Target, a Holliday junction resolvase from Nitrososphaerota (possibly a single domain): MSYAKGRRFEWRVKDLLEARGWIVVRAARSKPVDLVAMKGGRILLIECKYDSSISKDRRRLLLELAEGAGAKPVLAKKRRYERGVKLIDLRDGGELSLEEL

Starting nanobody (VHH): ELQLVESGGGLVQAGGSLTVSCAASGFTSGYPLMHWSRQAPGKERELVATILSNGAINYADTVKGRFTISRDNAKNTLYLQMNSLKPEDTAMYYCARVNLGPGVRQYWGQGTQVTVSG

This is the structural model for those sequences.
């Protein structure tokens, strides 16, 4: 798994959200959160995974942070041979569409 | 040690204005998210306004156009300017910082009360 491909995927997710009116910041030095996105009174804390999975420990930490901040914990994932980006609400595992955010 | 201390709350008439402040000590650069949140008695705490280290800002729909978050880095102070206040803005206002370094940490102030009468 290429470090550069993971970083390019983060930029792609950022661009997709910004195109839909979100203010998005990459938190490159602040882990486990890759992106913070804001729109209206909503905040998303986003972990991006390109051709990989989120660890159980990282999932737990993202859920804890989002609960305390009143934010939605989101996994943005893409598999190498699949089209598009999947967004998953980590609280219930439900898939989110970019239009419904 | 890291501390957040809010001040500037008080009683104000509906339609009036008030600014609350949050003095941070022990602050280090690189925190991606600071925010103001509020809690009225018997209600859940709600996010009011956020500011990120790069200056990006977000407001709750209920305060957009009336409230302004700002930051003075020289004074390590976060501000919330509240205009056109309504009785439903009555709440304890908290300053908070989310530190996204190794091991997620959240820091909260003790709060400052804002009461809007009339």
């Amino acid at each position: 798994m290429s470090y550069a491909k993971g970083r390019r995927f983060e930029w792609r997710v950022k661009d997709l959200l910004e195109a839909r009116g979100w203010i998005v910041v990459r938190a490159a030095r602040s882990k486990p959160v890759d992106l913070v996105a804001m729109k209206g009174g909503r905040i998303l804390l986003i972990e991006c995974k390109y051709d990989s999975s989120i660890s159980k420990d990282r999932r737990r930490l993202l859920l804890e942070l989002a609960e305390g901040a009143g934010a939605k914990p989101v996994l943005a994932k893409k598999r190498r041979y699949e089209r598009g980006v999947k967004l998953i609400d980590l609280r219930d595992g439900g898939e989110l569409s970019l239009e419904e955010l | 040690e890291l501390q957040l201390v809010e001040s500037g709350g008080g009683l104000v008439q509906a339609g009036g204005s008030l600014t609350v402040s949050c003095a941070a000590s022990g602050f280090t650069s690189g925190y991606p998210l600071m925010h103001w949140s509020r809690q009225a008695p018997g209600k859940e705490r709600e996010l009011v306004a956020t500011i990120l280290s790069n200056g990006a800002i977000n407001y709750a729909d209920t305060v957009k156009g009336r409230f302004t978050i700002s930051r003075d880095n020289a004074k390590n102070t976060l501000y919330l300017q509240m205009n056109s206040l309504k009785p439903e803005d009555t709440a304890m206002y908290y300053c908070a910082r989310v530190n996204l370094g190794p091991g997620v940490r959240q820091y909260w102030g003790q709060g400052t009360q804002v009461t809007v009468s009339g």

The site spans hydrophobic strand residues of the target (Val25, Val36, Met38, Ile43), a turn at Gly40 and Gly41, and a helix bearing Leu65, Gly68 and Ala69. Initially, the binder's CDR2 meets the strands and turn, CDR1 and the framework touch Ile43, and CDR3 reaches the helix. Numbering runs sequentially along each chain and follows no antibody scheme. All structures and binding changes here are computational predictions, not experimental observations. Each round edits the reference, the best design so far.

## Round 1

With Ile57→Thr, Asn58→Phe and Gln106→Thr, the modelled interface deteriorates. In the reference, binder Asn58 hydrogen-bonds to the target's Gly40 backbone, while Ile57 grazes target Ile23 and Gln106 rests on target Gly68. Phenylalanine cannot make that bond, a possible cause, but the variant has no reliable pose and the edits cannot be separated.

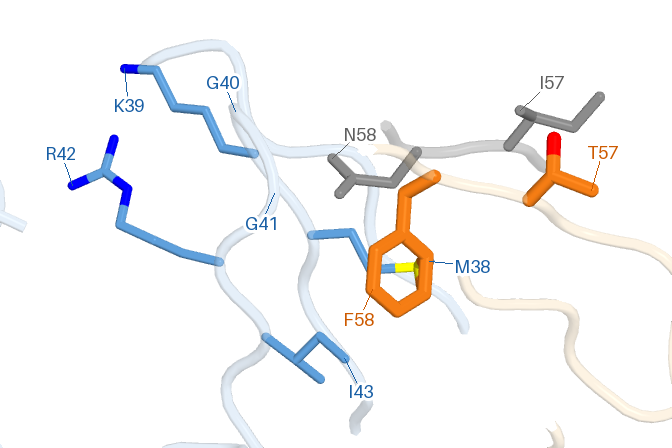
Asn58→Phe and Ile57→Thr near target Met38 to Ile43, with old side chains gray, new ones orange and target residues blue. Each close-up shows one of several predicted models, with close polar atoms joined by dashes; the text follows the consensus of the predictions, so the two can differ.

## Round 2

Asn58→Trp alone is expected to give a weaker binder. Asparagine fits against target Met38 and Lys39 while bonding to Gly40. The variant's placement is uncertain, but the turn probably suits a small amide better than a bulky indole.

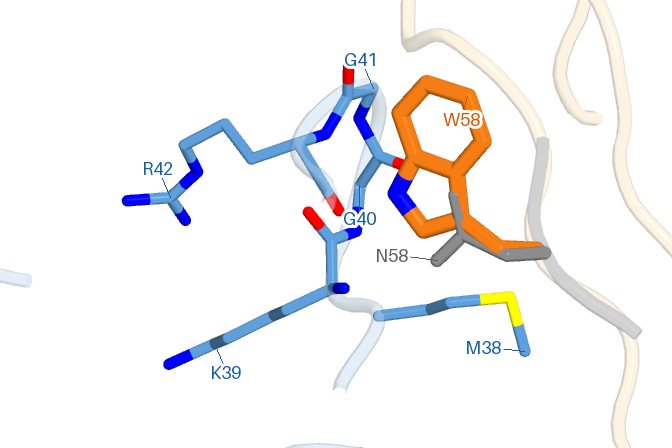
Asn58→Trp, overlaid on the reference pose, beside target Met38 to Arg42.

## Round 3

Asn54→Asp makes the modelled interface deteriorate. This CDR2 residue lies against target Val25 in the reference, and its new contacts are unresolved. Aspartate has nearly the same shape, so the cost may come from placing a charge beside a hydrophobic side chain.

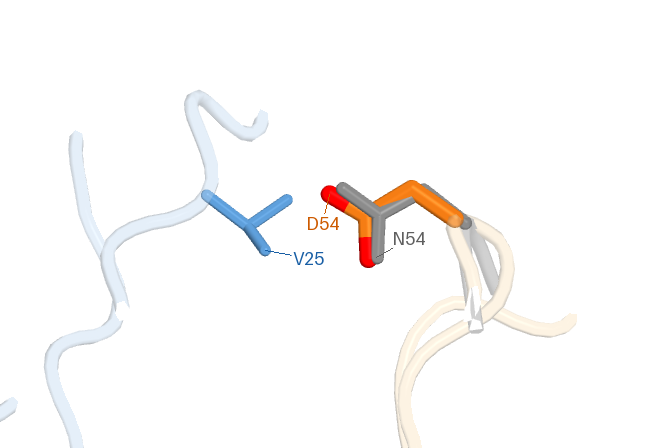
Asn54→Asp, overlaid on the reference pose, beside target Val25.

## Round 4

The variant carrying Asn58→Phe and Asn99→Asp is expected to be a weaker binder. It has no dependable pose. Asn99, in CDR3, has no consistent target contact in the reference, so suspicion falls on losing the Asn58 amide, although the added charge could contribute.

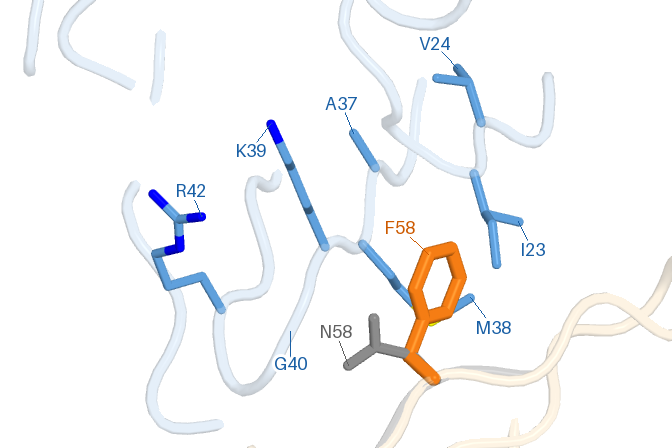
Asn58→Phe, overlaid on the reference pose, near target residues including Met38, Lys39 and Gly40.

## Round 5

After Leu33→Tyr, the modelled interface deteriorates. Leu33, in CDR1, makes a nonpolar contact with target Ile43. A longer ring tipped with a hydroxyl may fit poorly there, though the variant's geometry is too uncertain to show this.

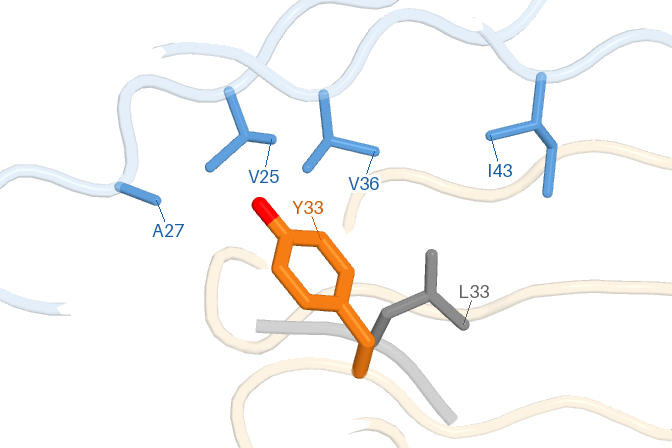
Leu33→Tyr, overlaid on the reference pose, with target Val25, Ala27, Val36 and Ile43.

## Round 6

Pro32→His with Leu100→His is expected to yield a weaker binder. Binder Pro32 has no stable target contact, and Leu100 only brushes target Ser30, Lys31, Pro32 and Val36. With the variant's pose unsettled, these faint contacts do not explain the loss.

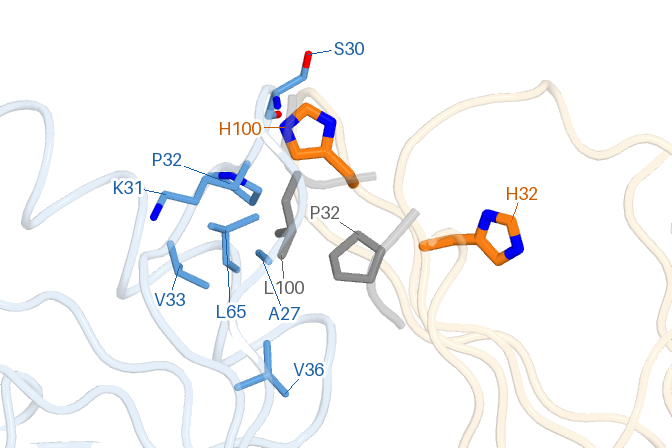
Binder edits Leu100→His and Pro32→His, with target residues including Ser30 to Val33, Val36 and Leu65.

## Round 7

With Tyr59→Ile, the modelled interface improves, and this variant becomes the reference. Either residue at this CDR2 position forms a backbone-to-backbone hydrogen bond with target Gly41. Elsewhere, binder Val104 loses its packing against target Pro32. Neither observation accounts for the gain.

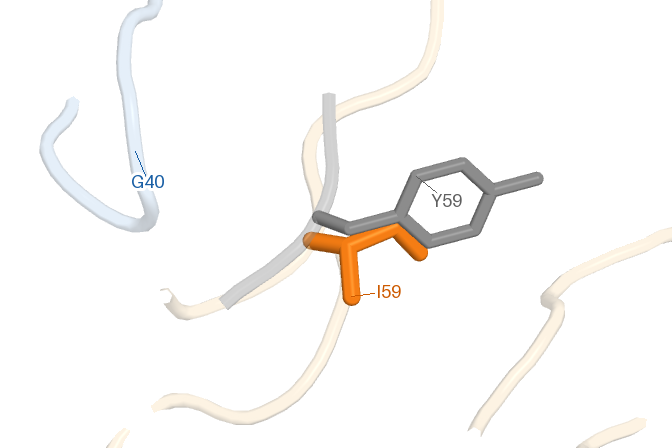
Tyr59→Ile beside target Gly40.

## Round 8

Combining Ala56→Val and Gln106→Leu is expected to make a weaker binder. In the reference, Ala56 skims target Val25 and Met38, and Gln106 now only grazes target Gly68. Valine may crowd the strands, or leucine may suit the helix poorly, but no trustworthy pose distinguishes these possibilities.

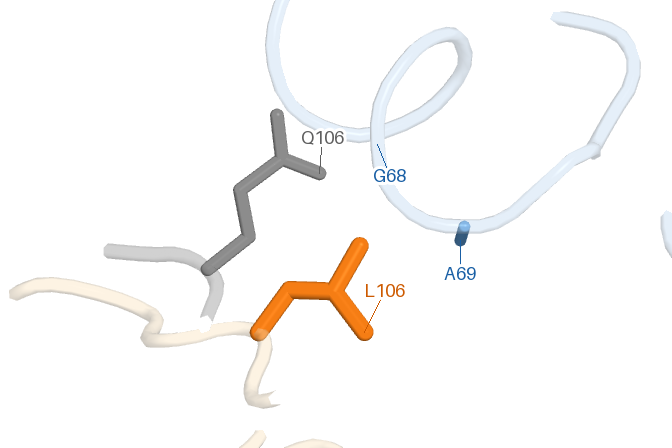
Gln106→Leu beside target Gly68 and Ala69.

## Round 9

Asn99→Met causes the modelled interface to deteriorate sharply. Asn99 has only marginal contact with target Leu65, and the variant cannot be placed reliably. So large a loss may reflect a role in shaping CDR3, which the contacts do not reveal.

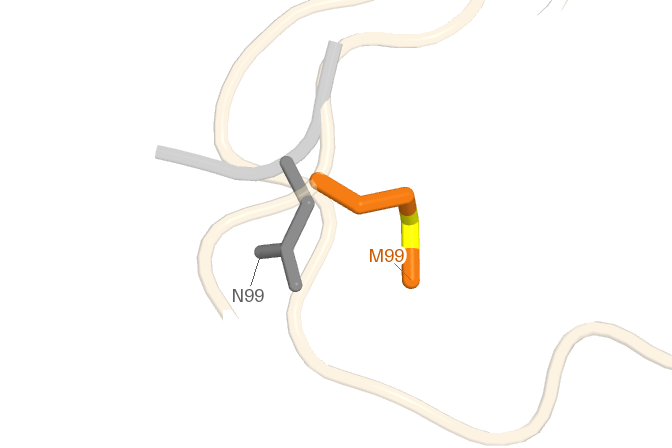
Asn99→Met, overlaid on the reference pose, with no target residue close enough to draw.

## Round 10

Together, Leu52→Ile, Val104→Gly and Gln106→Thr are expected to give a much stronger binder, and all are carried forward. Ile52 retains target Val25 but gives up Val36 and Met38. Gly104 merely brushes target Leu61 and Leu65, whereas valine packs against Leu65. Thr106 sits more firmly on target Gly68. Binder His35, though unedited, gains a hydrogen bond to the Gly68 backbone and packing against Ala69.

Smaller CDR3 side chains may let the helix settle closer to the binder, but no single edit can be credited.

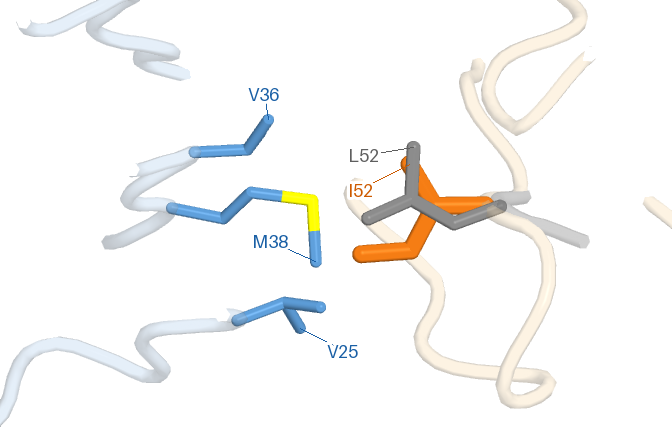
Leu52→Ile with target Val25, Val36 and Met38.

## Round 11

Following Tyr31→Phe and Ile52→Leu, the modelled interface improves, and both edits enter the reference. Phe31, in CDR1, rests on target Ala27, whereas tyrosine has no lasting contact. Leu52 recovers target Val36 and Met38 alongside Val25. Both edits extend nonpolar packing and either could drive the gain; isoleucine may simply have been a passenger in round 10.

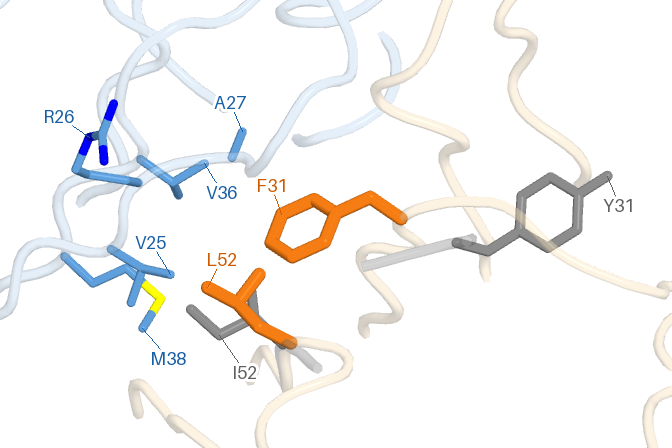
Ile52→Leu and Tyr31→Phe with target Val25, Arg26, Ala27, Val36 and Met38.

## Round 12

Asn58→Met, Val98→Thr and Asn99→Arg are expected to produce a much weaker binder. In the reference, Asn58 now bonds to the backbones of target Gly40 and Gly41, and Val98 covers target Leu65, Gly68 and Ala69. No credible pose emerges for the variant. Losing the amide, putting a hydroxyl against a nonpolar patch and adding a long charged side chain could each contribute.

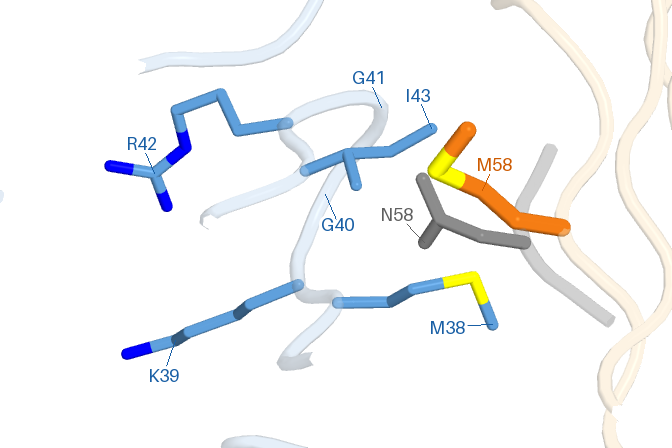
Asn58→Met beside target Met38 to Ile43.

## Round 13

With His35→Trp and Leu52→Gly, the modelled interface deteriorates severely. The new contacts are undetermined. Tryptophan plausibly disrupts the fit of His35 against target Gly68 and Ala69, while glycine removes the side chain covering target Val25, Val36 and Met38.

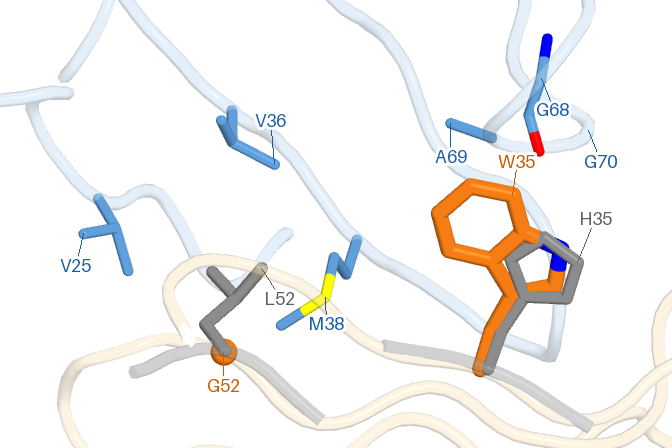
His35→Trp and Leu52→Gly, overlaid on the reference pose, with target Val25, Val36, Met38 and Gly68 to Gly70.

## Round 14

Ile59→Asn leaves the modelled interface essentially unchanged, and the reference keeps isoleucine. The hydrogen bond to target Gly41 persists. It uses only backbone atoms, which may explain why a polar and a nonpolar side chain perform alike, though not why tyrosine does worse.

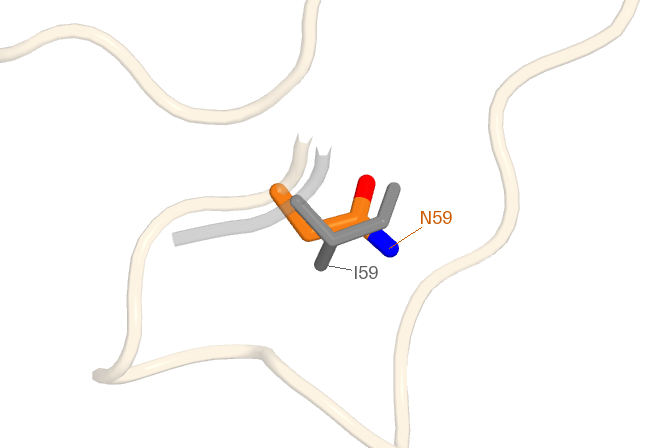
Ile59→Asn, with no target residue near enough to appear.

## Round 15

A design with Phe31→Gln, Val98→Ile and Asn99→Ser is expected to be a far weaker binder. Gln31 loses the contact with target Ala27. Ile98 keeps valine's partners on the target helix, and Ser99, like asparagine, grazes target Leu65. The lost phenyl packing is the visible change, but round 9 shows that position 99 can matter despite minimal contact.

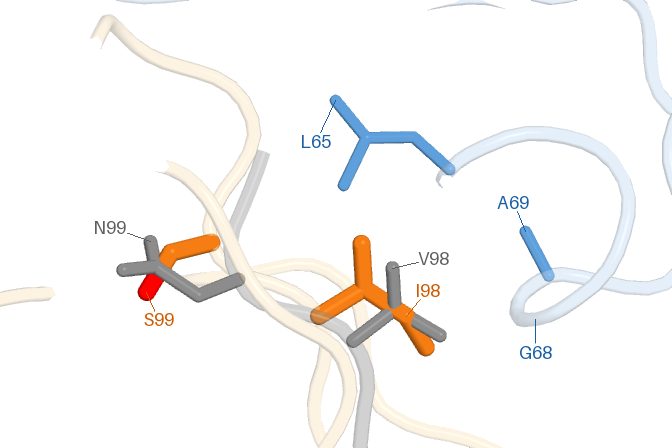
Val98→Ile and Asn99→Ser with target Leu65, Gly68 and Ala69.

## Round 16

When His35→Gln accompanies Asn58→Glu, the modelled interface deteriorates greatly. Both original side chains bond to target backbone, His35 at Gly68 and Asn58 at Gly40 and Gly41. The variant's pose is unreliable, but polarity alone seems insufficient: glutamine differs from histidine in shape, and charged glutamate is longer than asparagine and lacks its hydrogen-bond donor.

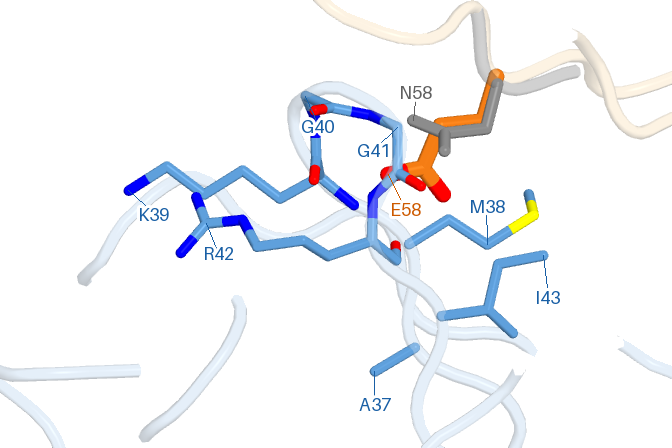
Asn58→Glu, overlaid on the reference pose, beside target Ala37 to Ile43.

## Final design and target preferences

The best design, from round 11: ELQLVESGGGLVQAGGSLTVSCAASGFTSGFPLMHWSRQAPGKERELVATILSNGAINIADTVKGRFTISRDNAKNTLYLQMNSLKPEDTAMYYCARVNLGPGGRTYWGQGTQVTVSG

It differs from the start by Tyr31→Phe, Tyr59→Ile, Val104→Gly and Gln106→Thr. It is expected to be a much stronger binder, and its interface is predicted with confidence.

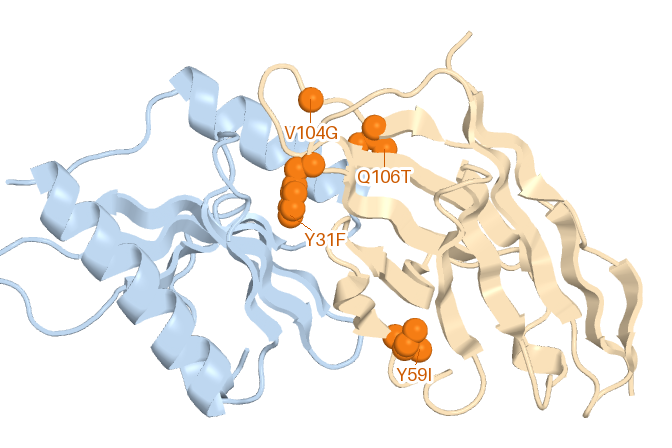
The final complex, with the target pale blue, the binder pale orange and side chains that differ from the start as orange spheres.

The predictions favor nonpolar cover for the target's strands and adjoining loop: binder Leu52 on Val25, Val36 and Met38, Phe31 on Ala27, Leu47 on Ile43, and Leu100 on Leu45. At the target's glycine turn, they favor the short, neutral amide of Asn58, supported by a backbone bond from position 59, where isoleucine or asparagine serves. Against the helix, the preferred arrangement has binder His35 bonding to Gly68, aliphatic Leu33 and Val98 packing alongside, and small residues at 104 and 106, although that evidence comes largely from combined edits.

The predictions disfavor aspartate at binder position 54, tyrosine at 33 or 59, and methionine at 99. Every variant replacing Asn58, Asn99 or His35 also fares worse, often alongside other edits, so these residues are best retained.